An arginine sits among the leucines and phenylalanines of this site, offering a binder both a positive charge and a long aliphatic stem to lean on. The target is a permuted papain-like amidase of the YaeF/YiiX C92 family from Clostridia, possibly just one domain of it, and the binder is a 77-residue minibinder. Every structure and outcome here comes from prediction, and nothing has been measured in an assay.

Target sequence: MEQENKKVVTVFLTRYHSTFSDFIYYATGRGYTHASIAIDDENEYYYSFNIKGFRKEYPKRHKRRDKKSIIYRLSVSADSYEKIVKRIQEIDQNKEKFHYSRLGVLLCLLHIPARFKNRYFCSQFVTELLQLTGEIELDKSASLYLPNELPALLERQQCLCGIVWDSV

Starting binder: SNLSPRERRQAAYKRFASQVLLAFPGADQGDAQDPDGAPYSDDELELARLSRRIVDGEDIDANGAAMLRLIRRMMAN

Predicted starting complex, target first:
């Protein structure tokens, strides 16, 4: 915990209500249905994928009646942080090439690891970004983590430095 | 009482195809977009068409094999 040049990345878990999110919610025994990641100091925006593709989301501006959310803060090296920033920029600069991975979710539910070219579902995207750091220990493919599995994953990581319940 | 290996495979194809139809609403009917306006790729439309045939009981083994080949082509190596 005493490493210099540490940066914080923030994972936001919430429950969306949409046709496809509800499918995930009921198929997985319920819980969080969406995951996103923030890299800015004020956590003004979060990056993720939804059915419309790569998204920059502003949850603070959309105070919801849904109060079931949680934030995890992870302290990583500056080099690790830059890998995450660089990947987000690469996707953002080419966002029309990137799409949501519905089939990825289906295979995840069947416990079949798979990656589809330029396609991500929300928690796969977040988990793969975290995996770039080399500081997050996975026990299975990043493609096999649904949003409701991220609390257990993140709560066991050495780089975890904060948890905030009922955020936004 | 128990299903044969072939019958188990056909049931598995049908179960997966049903999930595809739920995940890609309208794609088996030729809709180029989902209800929220997100476009389907050509591969996703073909996947939905194969899945409809499987669910309807049409050449389940052949269409199931075609479905798996399509999915493998869609995967990143």
């Amino acid at each position: 915990m005493e490493q210099e040049n540490k940066k914080v990345v923030t994972v936001f878990l919430t429950r969306y209500h949409s046709t496809f999110s509800d499918f995930i919610y009921y198929a997985t025994g319920r819980g969080y249905t969406h995951a996103s990641i923030a890299i800015d100091d004020e956590n003004e925006y979060y990056y993720s994928f939804n059915i419309k593709g790569f998204r920059k989301e502003y949850p603070k501006r959309h105070k919801r009646r849904d109060k079931k959310s949680i934030i995890y803060r992870l302290s990583v090296s500056a080099d690790s942080y830059e890998k995450i920033v660089k990947r987000i920029q690469e996707i953002d600069q080419n966002k029309e090439k990137f799409h949501y991975s519905r089939l990825g979710v289906l295979l995840c539910l069947l416990h079949i690891p798979a990656r589809f070219k330029n396609r991500y579902f929300c928690s796969q995207f977040v988990t793969e970004l975290l995996q770039l750091t080399g500081e997050i220990e996975l026990d299975k493919s990043a493609s096999l983590y649904l949003p409701n599995e991220l609390p257990a994953l993140l709560e066991r990581q050495q780089c975890l430095c904060g948890i905030v319940w009922d955020s936004v | 009482s128990n299903l044969s290996p072939r019958e188990r495979r056909q049931a598995a194809y049908k179960r997966f195809a049903s999930q595809v139809l739920l995940a890609f609403p309208g794609a088996d009917q030729g809709d180029a977009q989902d209800p929220d306006g997100a476009p389907y790729s050509d591969d996703e439309l073909e996947l939905a068409r194969l899945s409809r045939r499987i669910v309807d009981g049409e050449d389940i083994d052949a269409n199931g094999a075609a479905m798996l080949r399509l999915i493998r082509r869609m995967m990143a190596n």

That arginine is the target's R102, on a helix with L103, L106, L107 and L110. Another target helix supplies T19, F20 and F23, while loops contribute I51 and the stretch from A114 to R119. All changes are to the binder.

Once the Y40D mutant is considered, binding is expected to drop sharply relative to the starting design. The binder's Y40 lies in a loop and only grazes the target's R102. Aspartate might look like a natural partner for arginine, but the mutant cannot be placed on the target with any confidence. Perhaps the ring supports its own loop.

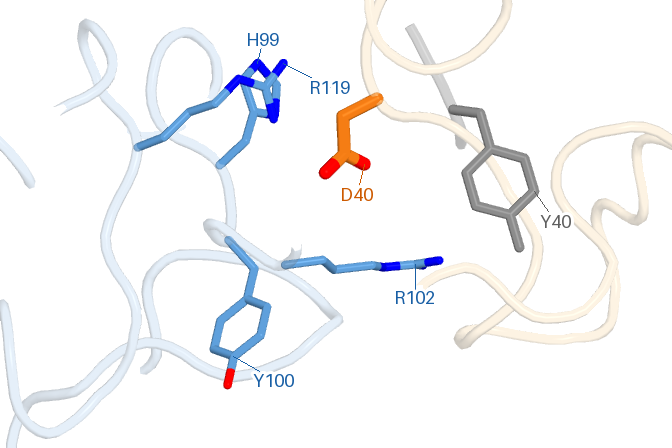
Y40D near the target's H99, Y100, R102 and R119, with the old side chain gray, the new one orange and target residues blue. These views use one predicted model apiece and draw its polar contacts as dashes; some don't hold up in repeat predictions, and the text doesn't count them.

Here's my read on Q19L with Q29R: probably a gain in affinity. In the binder's first helix, Q19 rests on the target's F23, whereas L19 lies against L106, a good hydrophobic match. Loop position 29 has no lasting target contact as either residue. Elsewhere, the binder's R73 and M74 gain backbone hydrogen bonds to the target's K117. The leucine is the more visible explanation, but the changes arrive together, and both are carried forward.

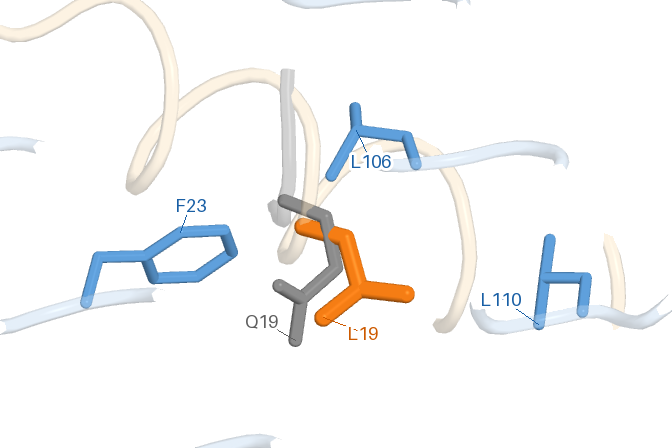
Q19L with the target's F23, L106 and L110.

With F16Y and I71V, predicted affinity falls steeply from the best design so far. Y16, in the first helix, touches the same target leucines as F16, L107 and L110, but brings a hydroxyl to a greasy surface. In the third helix, the shorter V71 keeps the target's F116 and loses L103. The R73 bond to K117 also goes. Either change could be responsible.

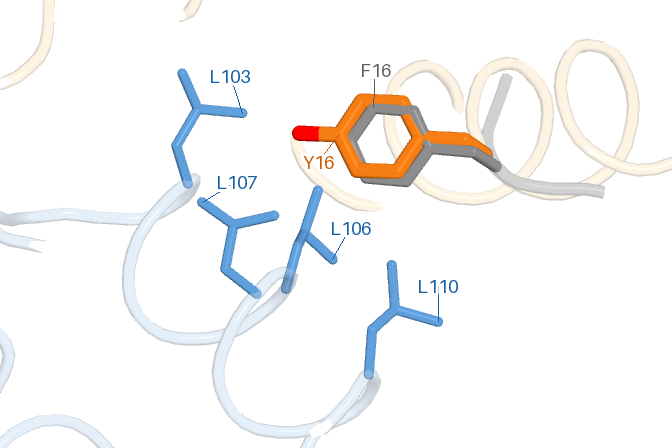
F16Y with the target's L103, L106, L107 and L110.

What Y40Q produces, according to the prediction, is much weaker binding. Q40 actually does more at the interface than tyrosine, touching the target's H99 and hydrogen bonding to R119. But although the binder's D36 gains a backbone hydrogen bond to R102, D34 loses its salt bridge and packing there, and A23 loses the target's L106. With both replacements faring badly, I suspect Y40 holds this loop in shape.

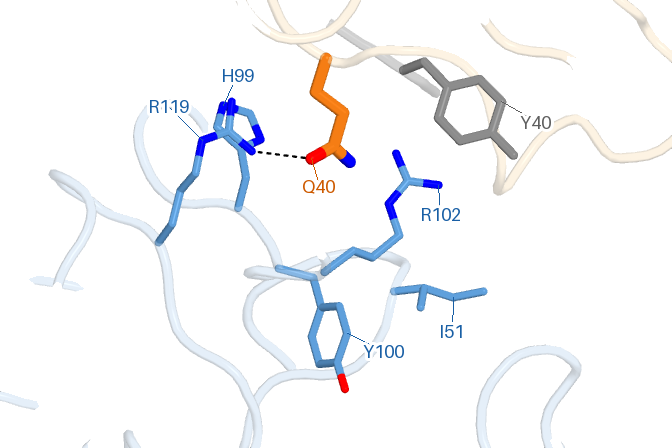
Y40Q with the target's I51, H99, Y100, R102 and R119.

Against the target, the A23V mutant is predicted to perform better than the best design so far. A23, in the first helix, touches the target's L106 and makes a backbone hydrogen bond to R102. Valine keeps that bond and packs against the target's F20 and F23 instead, plausibly filling space that alanine leaves empty. The binder's F16 also picks up L106, and L19 picks up L110. V23 joins L19 and R29 in the design.

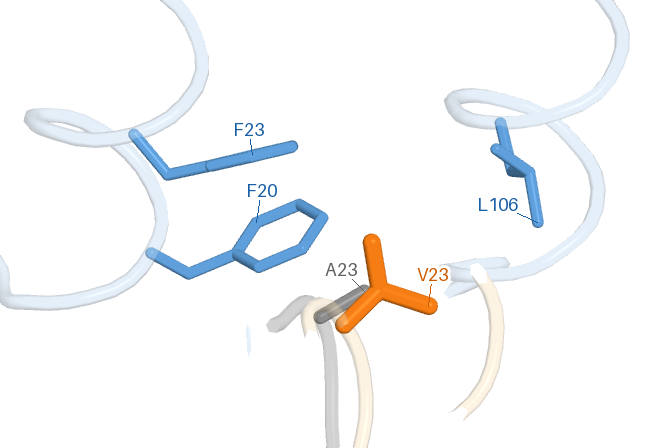
A23V with the target's F20, F23 and L106.

For the E44R mutant, binding is expected to decrease greatly relative to that updated design. E44, in the second helix, forms a salt bridge with the target's R119. Arginine still touches R119, but puts positive charge beside positive charge, and the binder's L19 loses L110. Trading attraction for repulsion is the likely cost.

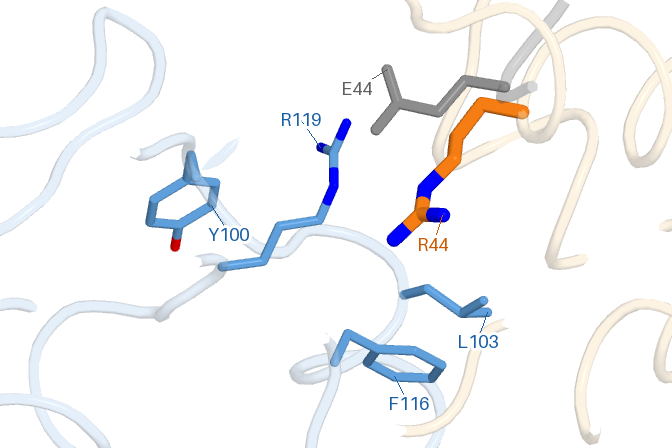
E44R with the target's Y100, L103, F116 and R119.

My read on L19E with M74L is probably no real difference in affinity. E19 still reaches the target's L106 but not L110. In the third helix, L74 keeps F116 and the backbone bond to K117, while giving up methionine's contact with L103. The binder's V23 gains contact with R102. Tolerating glutamate suggests that position 19 is partly exposed, though the changes could offset each other. Neither is kept.

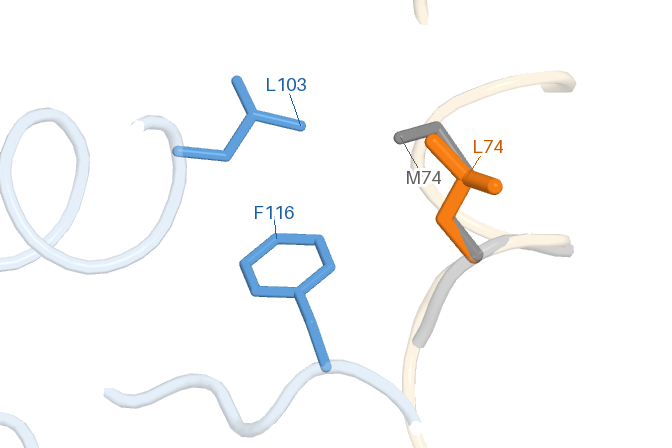
M74L with the target's L103 and F116.

With V23L and I71M, the modelled affinity falls. L23 retains valine's contacts and adds the target's L106. M71 adds L107 to the F116 contact that isoleucine makes, while the binder's M75 loses A114. Both changes replace a beta-branched side chain with a longer one, which may fit less neatly despite touching more, but I can't separate their effects.

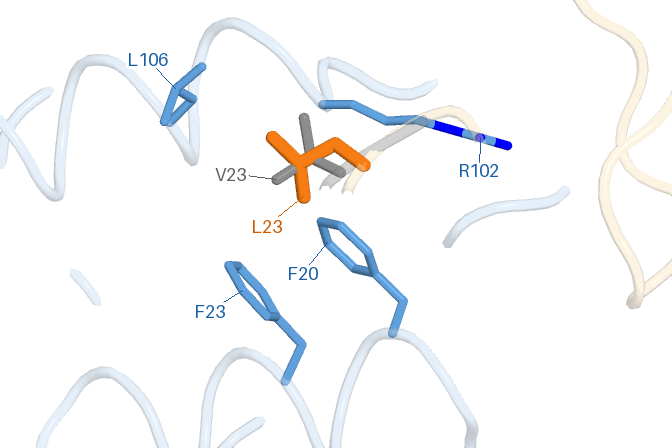
V23L with the target's F20, F23, R102 and L106.

What V23I produces is essentially unaltered predicted binding. Isoleucine keeps the target's F20 and F23 and the backbone bond, and extends its packing to R102, L103 and L106. There is apparently room for the extra carbon but little reward for it, so valine stays.

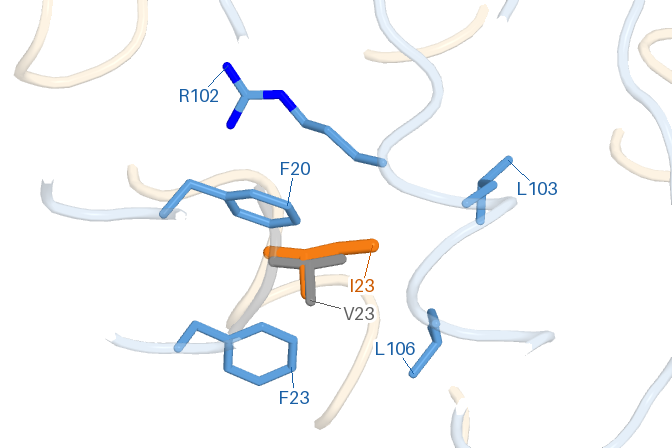
V23I with the target's F20, F23, R102, L103 and L106.

The mutant combining A38V and M74Y performs far worse in the prediction than the best design so far. In the binder's loop, V38 adds the target's K52 to alanine's contact with I51. Y74 stays on F116 but touches R119 in place of L103. Both R73 and residue 74 lose their bonds to K117, although V23 gains contact with R102. The bulky ring may be prying that backbone pairing apart, but V38 could contribute too.

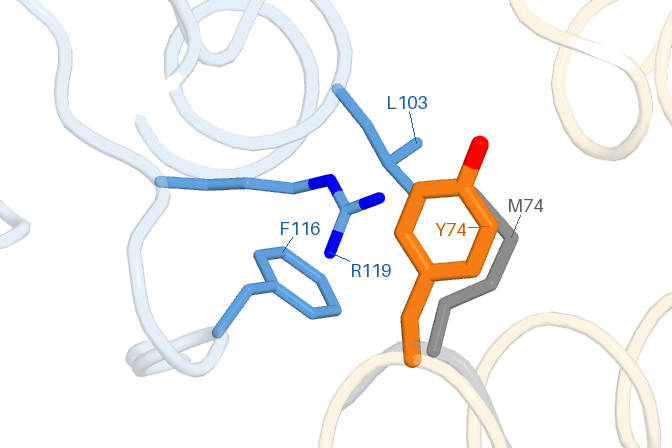
M74Y with the target's L103, F116 and R119.

Once F16Q and F24L are introduced, binding is expected to decrease sharply. F16 covers the target's L106, L107 and L110, while polar Q16 holds no steady contact. Just past the first helix, L24 keeps L103 but loses phenylalanine's contact with R102. The binder shifts: L19 leaves L110, and V23 moves from F20 and F23 to L106. A new D36 salt bridge to R102 and an A38 contact with H99 evidently don't make up for losing both rings.

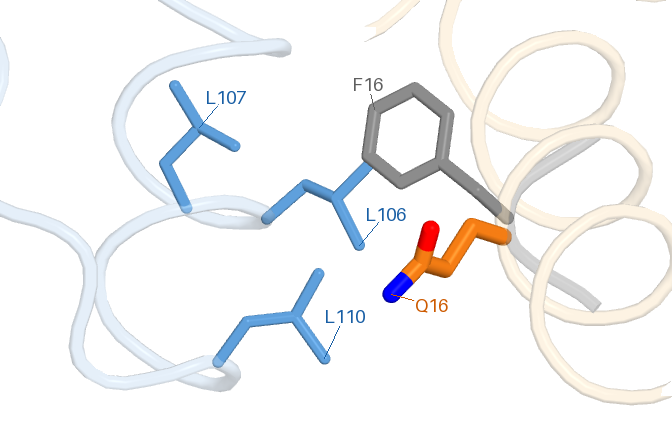
F16Q with the target's L106, L107 and L110.

Here's how I read I71Q: probably a large loss in affinity. Glutamine touches the target's F116 just as isoleucine does, and V23 even gains contact with R102, so the contacts don't explain it. My guess is that a polar amide suits this hydrophobic spot poorly, or weakens the binder's own core.

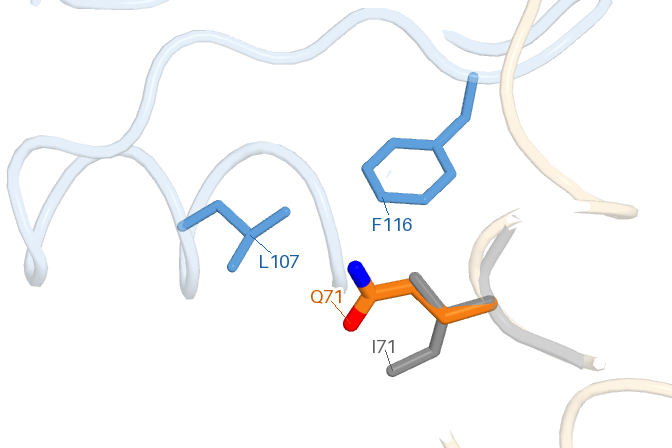
I71Q with the target's L107 and F116.

With F16K and R73F, computed affinity drops a long way. Of the target leucines under F16, lysine keeps only L110, and F73 in the third helix loses arginine's backbone bond to K117. The binder settles differently, with L19 moving from L106 and L110 to L109, V20 meeting L106, and V23 losing F20 while gaining R102. A charge on the leucine patch is a plausible culprit, though position 16 is never changed alone.

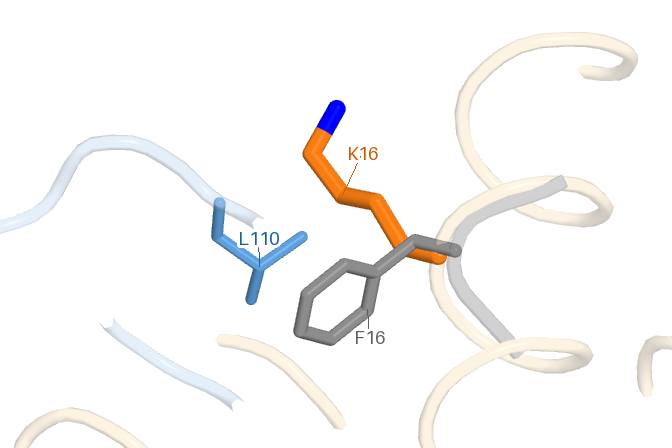
F16K with the target's L110, the old binder laid onto the new pose.

What P35R and S41G produce together is about the same predicted binding. Both are loop positions. Neither proline nor arginine at 35 makes a stable target contact, and glycine at 41 only brushes the target's R119, as serine does. There seems to be little at stake here, and neither change is adopted.

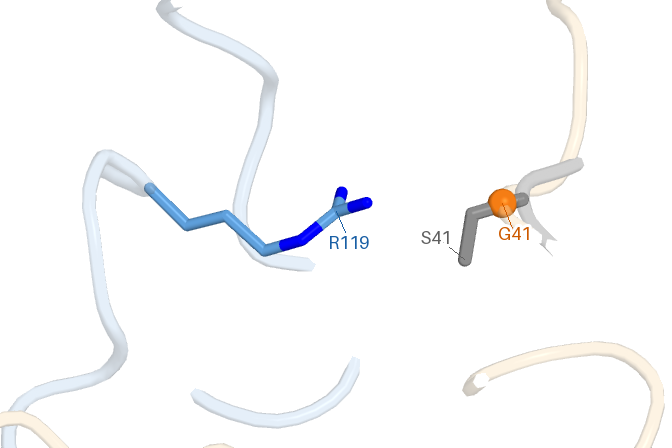
S41G with the target's R119.

Against the target, the D36E mutant is expected to perform on par with the best design so far. Both acids hydrogen bond from the binder's loop to the side chain and backbone of the target's T19, though glutamate loses aspartate's packing on I51. The hydrogen bonds may be what matters most, and D36 stays.

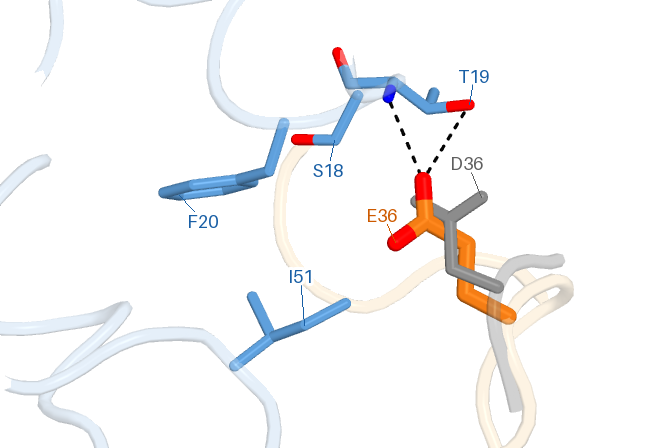
D36E with the target's S18, T19, F20 and I51.

For the L47Y mutant, binding is expected to decrease. Either residue packs on the target's L103 from the second helix. With tyrosine, the binder's S41 gains a hydrogen bond to R119, but M74 loses its packing on L103 and F116. The larger ring probably crowds the methionine out of place.

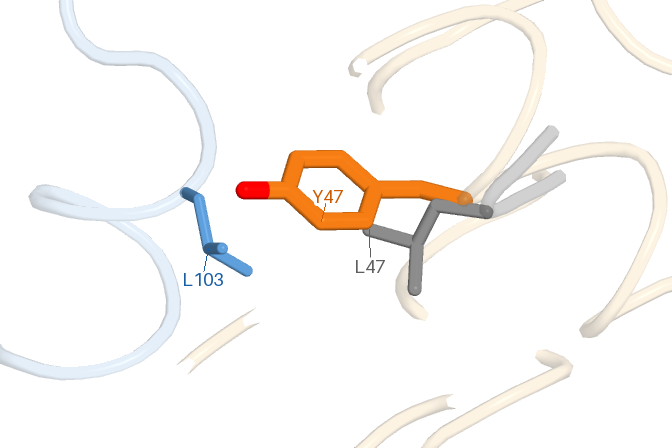
L47Y with the target's L103.

The best design overall therefore carries Q19L, Q29R and A23V. It has a confidently modelled interface and is predicted to bind far better than the starting design.

Final binder: SNLSPRERRQAAYKRFASLVLLVFPGADRGDAQDPDGAPYSDDELELARLSRRIVDGEDIDANGAAMLRLIRRMMAN

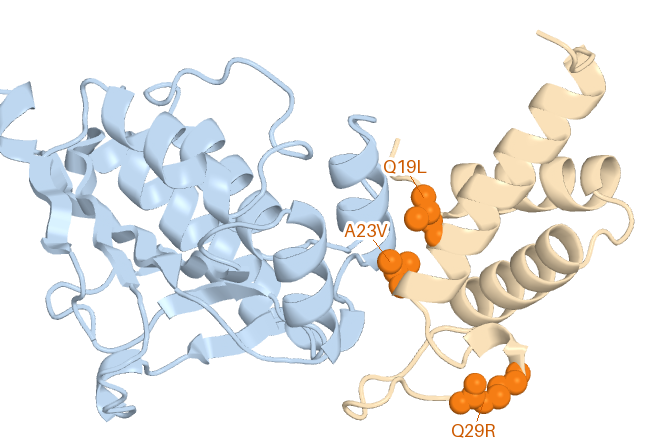
The whole final complex, with the target pale blue, the binder pale orange and side chains that differ from the start as orange spheres.

What the predictions favor for this target is well-fitted hydrophobic packing with acids around it. On the binder's first helix, that means phenylalanine at 16 over the target's L106, L107 and L110, and valine or isoleucine at 23 against F20 and F23. Leucine at 19 suits the same patch, though that position looks more forgiving. The binder's F24, L47, I71, M74 and M75 extend the nonpolar surface over the target's L103 and F116, and the backbone near the binder's C-terminus pairs with R115 and K117.

Around the edge, the predictions favor D34 facing the target's R102, E44 facing R119, and either acid at 36 for T19. Y40 is worth keeping despite its slight contact. Avoid a positive charge at 44, a polar side chain at 71 and tyrosine at 47. On the weaker evidence of paired changes, also avoid polar or charged groups at 16 and a bulky ring at 74. Above all, don't assume that touching more of the target improves predicted binding, especially when a new contact displaces an existing one.